Reading a nanobody interface through its mutants

The target is a response regulator transcription factor from Nocardiopsis, or possibly one domain of it: MQTHPWSPYAGPPLCPEAVEDLTERELQVLLLVASGYSNREISRRMTVTERTVKAHITRIFEKLGVESRVQAALTFVVSRCPACSALVAHDRAAADTAREA

The starting binder is a nanobody (VHH): QVQLQESGGGLVQAGGSLRLSCAASGGKISFILKAWFRQAPGKAREFAAGIDILEDYTDYEDSVKGRFTISRDNAKNTMYLQMNSLKPEDTAVYYCAATRYLSSGPLSTEGIYEYWGKGTQVTVSS

The predicted pose of the binder on its target:
């Protein structure tokens, strides 16, 4: 386990482990969010309404403990990049504390 | 721990069909990529078919293309391999494999898969 004294991420704590709590449908939506697709593009690709996409994103934000699309995308990338976890290890501990505060 | 389990193998006559299933259990986990590999007696394990979570990308080993169809049911976290027009050379142990990780390499790369089933025997008699 590597510890980094600095991190390029200066935002609120992230909890990459929370990605494992998403349904596969929610993970499909999150993958498209992280790939830079708009809600309209996601709705077309998944053959659902934009309202349905927004509902999925709301549930994703709640499960991940994030407030923005950028934070959700970063959480996903870190969860699916083994090398990246060392760069944000302290953020996971802080994220758990922040969510309970 | 997450475990993969194959089912649907067995003995079938040449020209016949089988449908293999691969189910995940032992935890809440969602996979980005899934694949079937097979190992014939005395041969190395080889890629048969792969699929991503969006079902937009599938890939097949040349000898099975047109005869095998991979699919997934993301609601049930289950993957299938429909095998039609089976030949004696399709006789092998078939393994399902899956990973949570994105990969820049081809789906045929064994090393990208984190989880493997124990395999199911498919025997095609002439």
């Amino acid at each position: 386990m590597q510890t980094h004294p600095w991190s390029p991420y200066a935002g609120p704590p992230l909890c990459p482990e929370a990605v494992e709590d998403l349904t596969e449908r929610e993970l499909q939506v999150l993958l498209l969010v992280a790939s830079g697709y708009s809600n309209r593009e996601i709705s077309r690709r998944m053959t659902v309404t934009e309202r349905t996409v927004k509902a999925h994103i709301t549930r994703i934000f709640e499960k991940l403990g994030v407030e923005s699309r950028v934070q959700a995308a970063l959480t996903f990338v870190v969860s699916r990049c083994p090398a990246c976890s060392a760069l944000v290890a302290h953020d996971r501990a802080a994220a758990d504390t922040a969510r309970e505060a | 721990q997450v475990q993969l389990q194959e089912s649907g193998g067995g003995l079938v006559q040449a020209g016949g069909s089988l449908r293999l299933s691969c189910a995940a259990s032992g935890g809440k986990i969602s996979f980005i990529l899934k694949a079937w590999f097979r190992q014939a007696p005395g041969k190395a394990r080889e890629f048969a078919a792969g699929i991503d979570i969006l079902e937009d990308y599938t890939d097949y080993e040349d000898s099975v293309k047109g005869r095998f169809t991979i699919s997934r049911d993301n609601a049930k976290n289950t993957m299938y391999l429909q095998m039609n027009s089976l030949k004696p050379e399709d006789t092998a142990v078939y393994y399902c494999a899956a990973t949570r990780y994105l990969s820049s390499g081809p789906l045929s790369t064994e090393g990208i898969y984190e989880y493997w089933g124990k395999g199911t025997q498919v025997t095609v008699s002439s």

The site is mostly helical and includes the target's charged E20, E24, R45 and R80 and nonpolar L27, L31, L32 and F76. Residues are numbered sequentially along each chain, not by an antibody scheme. All structures are computed, and each mutation's effect is inferred from the modelled interface, not measured. Mutations are always in the binder, and each mutant is compared with the parent, the best design so far. The starting design has no reliable pose on the target.

What does F31K/R100Y, in CDR1 and CDR3, do to the starting design?

Prediction: The mutant ranks lower. A positive charge moves from one loop to the other, but neither design docks convincingly, so contacts cannot explain the difference.

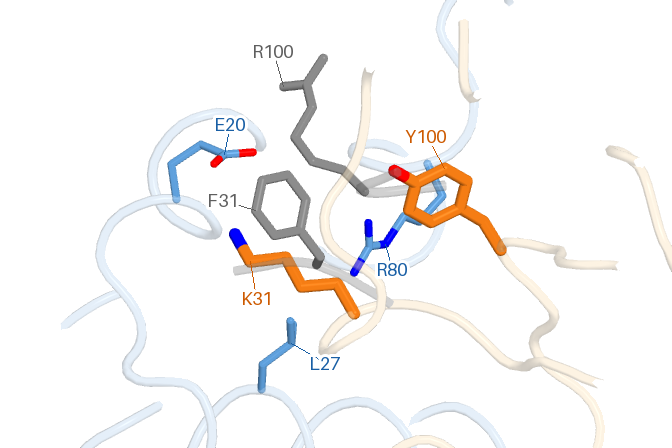
F31K/R100Y with target E20, L27 and R80; old side chains are gray, new ones orange and target residues blue. Only one of the repeated predictions is pictured each time, with dashes for its possible hydrogen bonds; a bond that most other predictions lack is treated as absent in the text.

How does R100E/L102W, both in CDR3, compare?

Prediction: The modelled interface deteriorates. Reversing a charge and adding a bulky ring leaves the nanobody's placement uncertain.

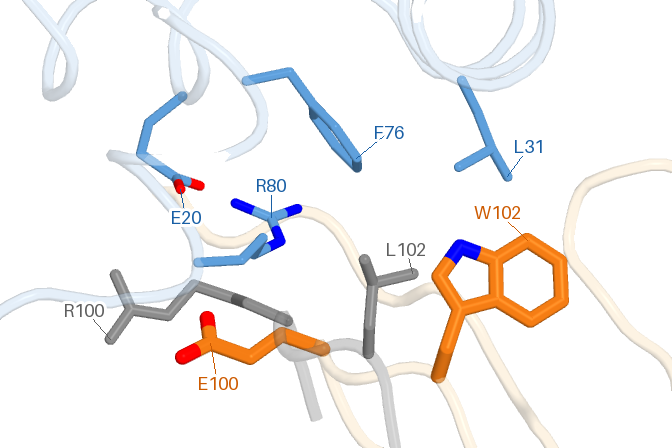
R100E/L102W with target E20, L31, F76 and R80.

What about L102Y alone?

Prediction: It comes out behind. An aromatic ring is no gain over leucine in this background, though without a dependable pose the reason is unknown.

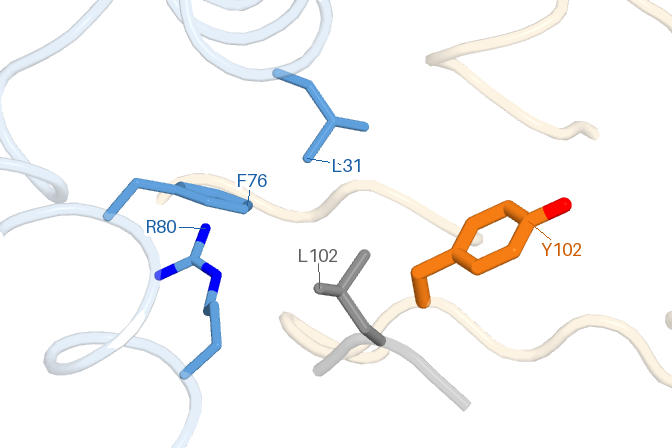
L102Y with target L31, F76 and R80.

What follows from S30H/Y101I, in CDR1 and CDR3?

Prediction: Predicted affinity decreases. The complex is still unsettled, and the effects of the two mutations cannot be separated.

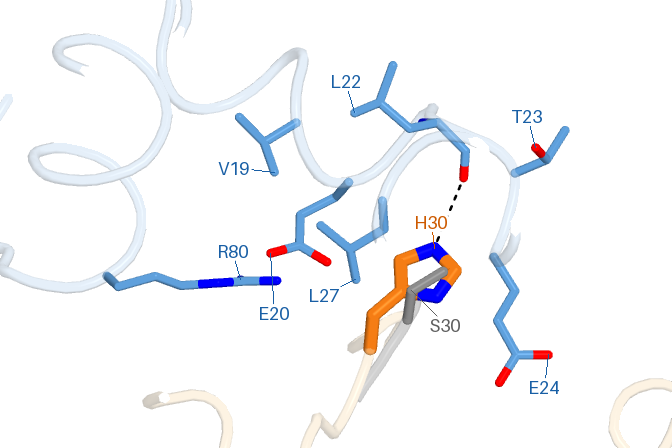
S30H with target E20, E24, L27, R80 and their neighbors.

How does I29T/S30A, in CDR1, fare?

Prediction: The mutant ranks far higher and becomes the parent. A well-defined pose appears. Binder T29 hydrogen-bonds to target E20, which isoleucine's side chain could not do. Binder A30 nestles against target E24 and L27, and its backbone hydrogen-bonds to target R80. A hydroxyl beside a small nonpolar residue plausibly lets the loop lie close to the helix, but the credit belongs to the pair.

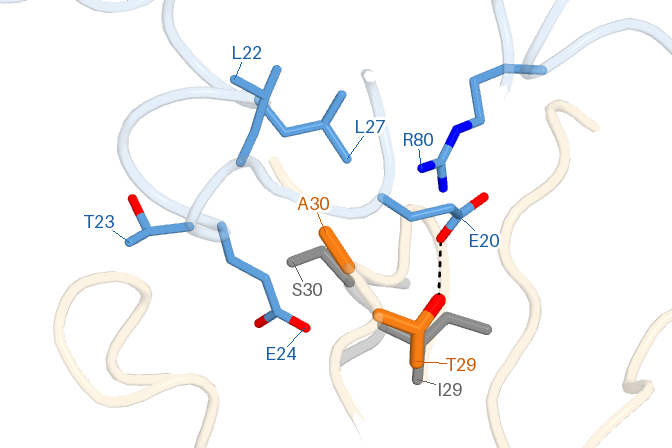
I29T/S30A with target E20, E24, L27, R80 and their neighbors.

What is the effect of Y101R/L102N in CDR3?

Prediction: Binding is predicted to be severely impaired. In the parent, binder Y101 rests on target R80 and P82, while binder L102 touches target F76 and forms a backbone-to-backbone hydrogen bond with target R80. The mutant has no stable placement. Lost nonpolar surface and a new positive charge near target R80 are both possible causes.

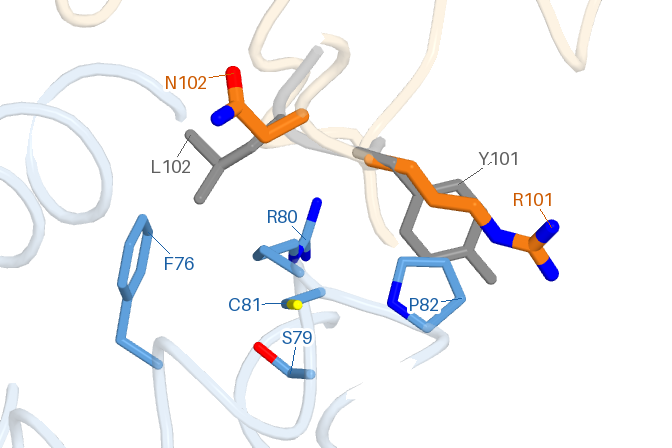
Y101R/L102N, laid onto the parent's pose, with target F76, R80, P82 and their neighbors.

And R100Y/L102Q, in the same loop?

Prediction: The modelled interface deteriorates sharply, and the pose dissolves. The parent's R100 forms a salt bridge with target E20, lies against target R80 and hydrogen-bonds to it through the backbone. Tyrosine cannot supply the charge, and glutamine is a more polar partner than leucine for target F76. Either could account for the loss.

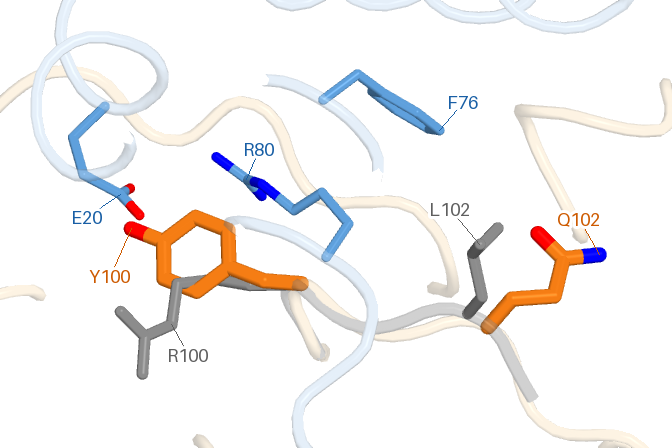
R100Y/L102Q, laid onto the parent's pose, with target E20, F76 and R80.

Where does I32L/L33D, in CDR1, rank?

Prediction: It ranks higher, and both mutations are carried forward. Binder I32 touches target L27 and F76, whereas the new leucine touches target L27 and R80. Binder L102 also gains contact with target R80. Position 33 has no persistent target contact before or after. Better packing around the arginine's hydrocarbon stem is a reasonable inference, although an indirect effect of the aspartate remains possible.

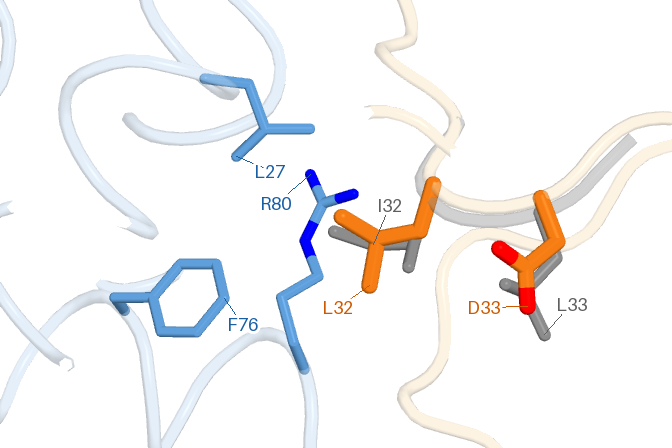
I32L/L33D with target L27, F76 and R80.

What happens with F31M/L54I, in CDR1 and CDR2?

Prediction: The mutant comes out far behind, with no trustworthy pose. In the parent, the backbone of F31 hydrogen-bonds to target E24, and binder L54 sits against target L31 and L32. Both replacements are nonpolar, so side-chain shape probably matters at one position or both.

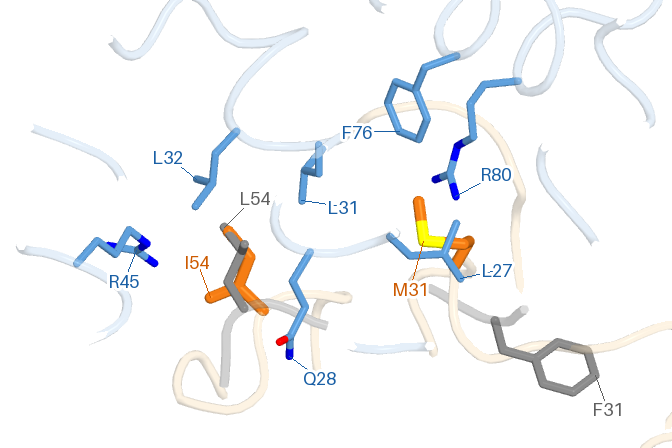
F31M/L54I with target L27, L31, L32, F76, R80 and their neighbors.

What does L54G do by itself?

Prediction: Predicted affinity decreases steeply, and the docking becomes uncertain. Glycine removes the side chain that covers target L31 and L32 and makes the loop more flexible. As a lone mutation, it shows that the modelled interface depends on binder position 54.

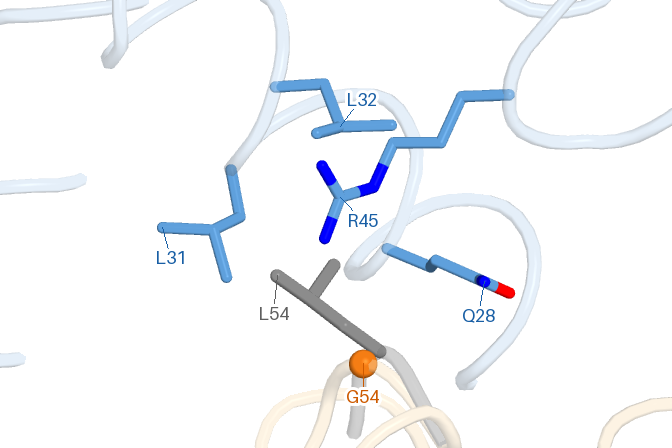
L54G, laid onto the parent's pose, with target Q28, L31, L32 and R45.

What about the combination T29P/L54G?

Prediction: This also ranks far lower and lacks a settled pose. Proline gives up the threonine hydroxyl that bonds to target E20. However, L54G alone produces a large loss, so little can be concluded about proline.

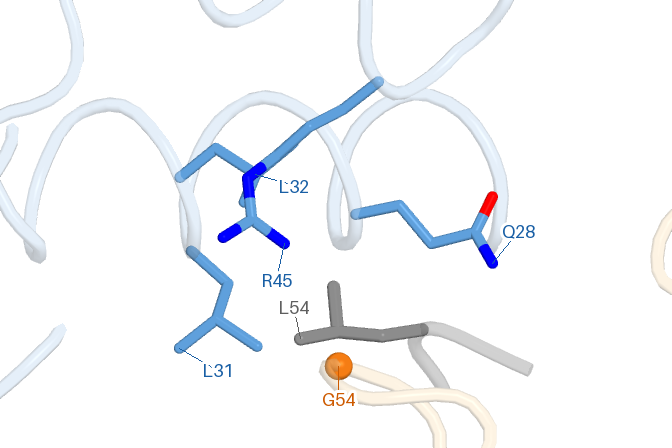
L54G, from the double mutant, with target Q28, L31, L32 and R45.

How does F31I/L32N, in CDR1, compare with the parent?

Prediction: It is predicted to impair binding greatly, and no clear pose survives. Asparagine puts a polar amide where binder L32 lies against target L27 and R80. Isoleucine, branched close to the backbone, might also disturb the bond from binder position 31 to target E24.

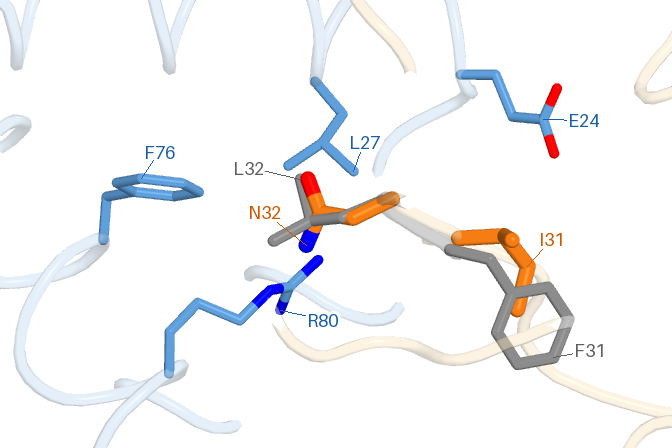
F31I/L32N with target E24, L27, F76 and R80.

What is the effect of F31L?

Prediction: The mutant ranks lower. Its backbone hydrogen bond to target E24 persists, but binder T29 loses its bond to target E20. The phenylalanine ring may therefore help shape CDR1 so that its neighbors reach the target.

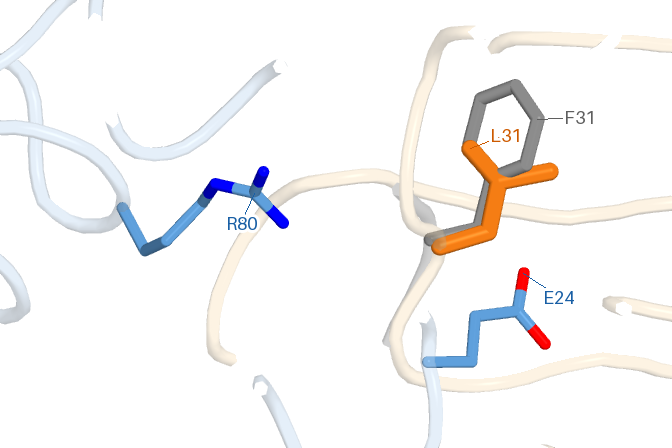
F31L with target E24 and R80.

How does T29D/L54Y, in CDR1 and CDR2, fare?

Prediction: The modelled interface deteriorates greatly. Binder D29 places a negative charge near target E20, where threonine offers a hydrogen bond. Binder Y54 keeps contact with target L31 and L32 and also reaches target R45. Elsewhere, binder L32 loses target R80, and binder L102 loses both target F76 and its backbone bond to target R80. Charge repulsion, the larger ring or both may shift the nanobody.

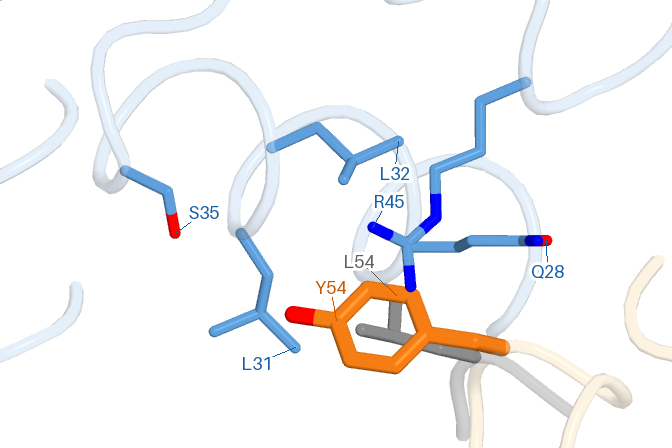
L54Y with target Q28, L31, L32, S35 and R45.

What follows from A30F/L54I, in the same two loops?

Prediction: Predicted affinity decreases sharply, and the placement becomes unreliable. The parent's A30 touches target L27 while its backbone bonds to target E20 and R80, a close approach that probably leaves little room for a ring. L54I appears in both this mutant and F31M/L54I, so it could also be responsible.

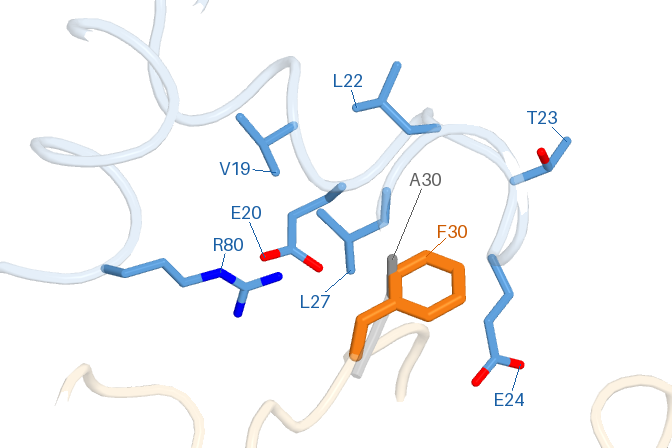
A30F with target E20, E24, L27, R80 and their neighbors.

Where does T29P/R100S, in CDR1 and CDR3, rank?

Prediction: It ranks far lower, without a convincing pose. The mutations remove both the threonine's hydrogen bond and the arginine's salt bridge to target E20. This fits an anchoring role for that glutamate without showing which partner matters more.

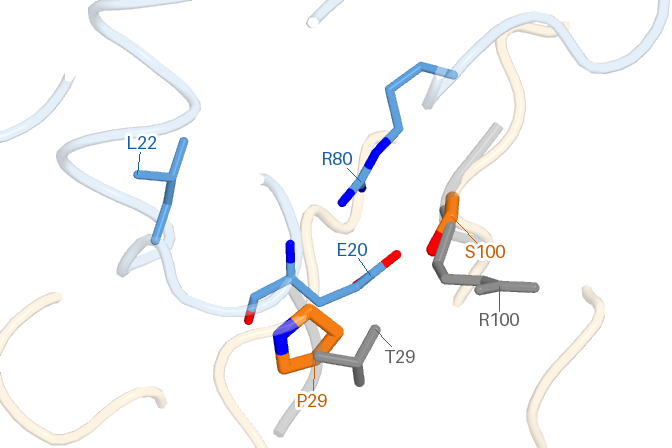
T29P/R100S, laid onto the parent's pose, with target E20, L22 and R80.

What does D52N, in CDR2, do?

Prediction: The modelled interface improves, and this mutant becomes the parent. Neither aspartate nor asparagine keeps a lasting contact with the target, so contacts do not explain the gain. Removing a negative charge at nearly constant size might help the loop settle.

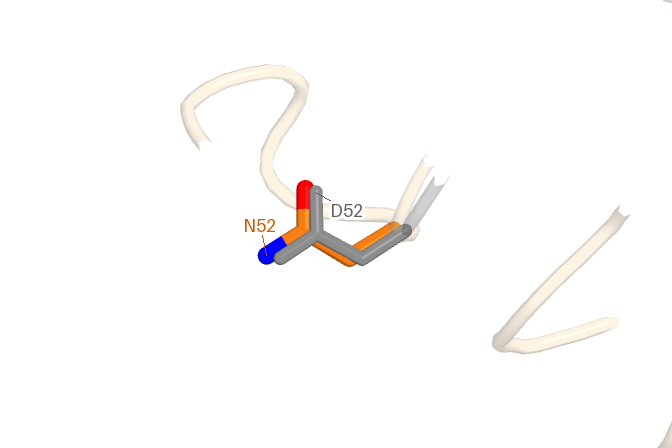
D52N, with no target residue close enough to be drawn.

What happens with Y101M in CDR3?

Prediction: The mutant comes out far behind. Methionine touches target R80 and P82 just as tyrosine does, so the contact partners do not reveal why. A flat, rigid ring may stack against arginine and proline better than a flexible chain.

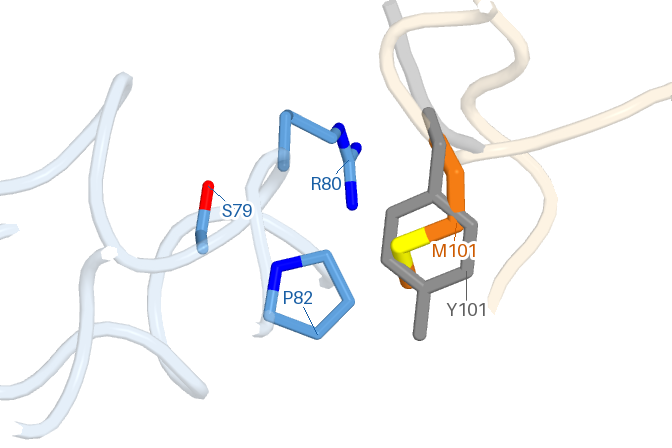
Y101M with target S79, R80 and P82.

How does L102I, in CDR3, compare?

Prediction: The ranking is essentially unchanged, and the parent stays. Isoleucine keeps the backbone hydrogen bond and packing with target R80 but loses target F76. That contact appears dispensable when the rest is preserved.

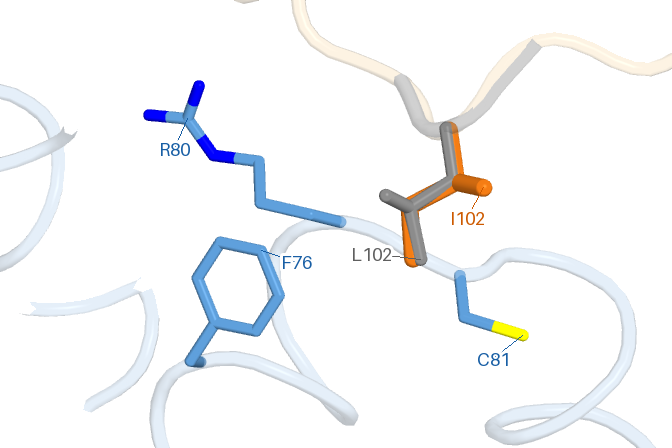
L102I with target F76, R80 and C81.

The best design overall carries I29T/S30A/I32L/L33D/D52N, ranks far above the start and has a confidently predicted interface: QVQLQESGGGLVQAGGSLRLSCAASGGKTAFLDKAWFRQAPGKAREFAAGINILEDYTDYEDSVKGRFTISRDNAKNTMYLQMNSLKPEDTAVYYCAATRYLSSGPLSTEGIYEYWGKGTQVTVSS

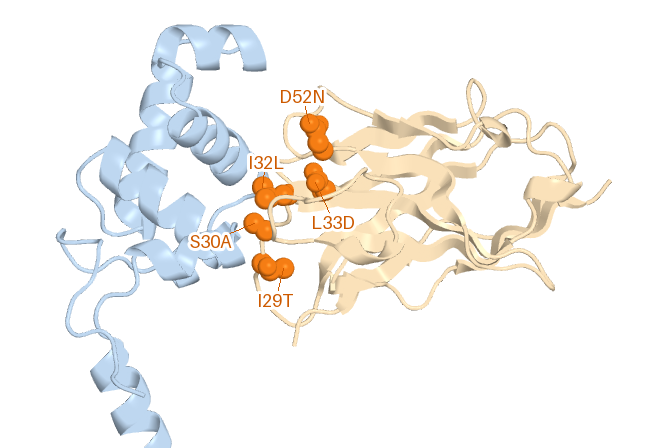
The final complex, with the target pale blue, the binder pale orange and side chains that differ from the start as orange spheres.

The predictions favor a binder that engages target E20 and R80 from both CDR1 and CDR3. That means a hydroxyl at binder position 29, a small residue at 30 and arginine at 100, although these were tested only in pairs. Around target R80, they favor leucine at binder position 32, which also touches target L27 and F76, tyrosine at 101, and leucine or isoleucine at 102. Leucine at binder position 54 covers target L31 and L32. Phenylalanine is preferred at binder position 31 and asparagine at 52, apparently for indirect reasons.

Other modelled contacts were never tested by mutation. Binder K34 and framework R72 form salt bridges with target E24, binder D56 pairs with target R45, and binder I53 rests on target L27 and Q28. Framework N74 and N77 add hydrogen bonds around target E24.

The predictions argue most directly against glycine at binder position 54, methionine at 101 and leucine at 31. Paired mutations also suggest avoiding a negative charge at 29, bulk at 30, polar side chains at 32 and 102, and loss of the positive charge at 100.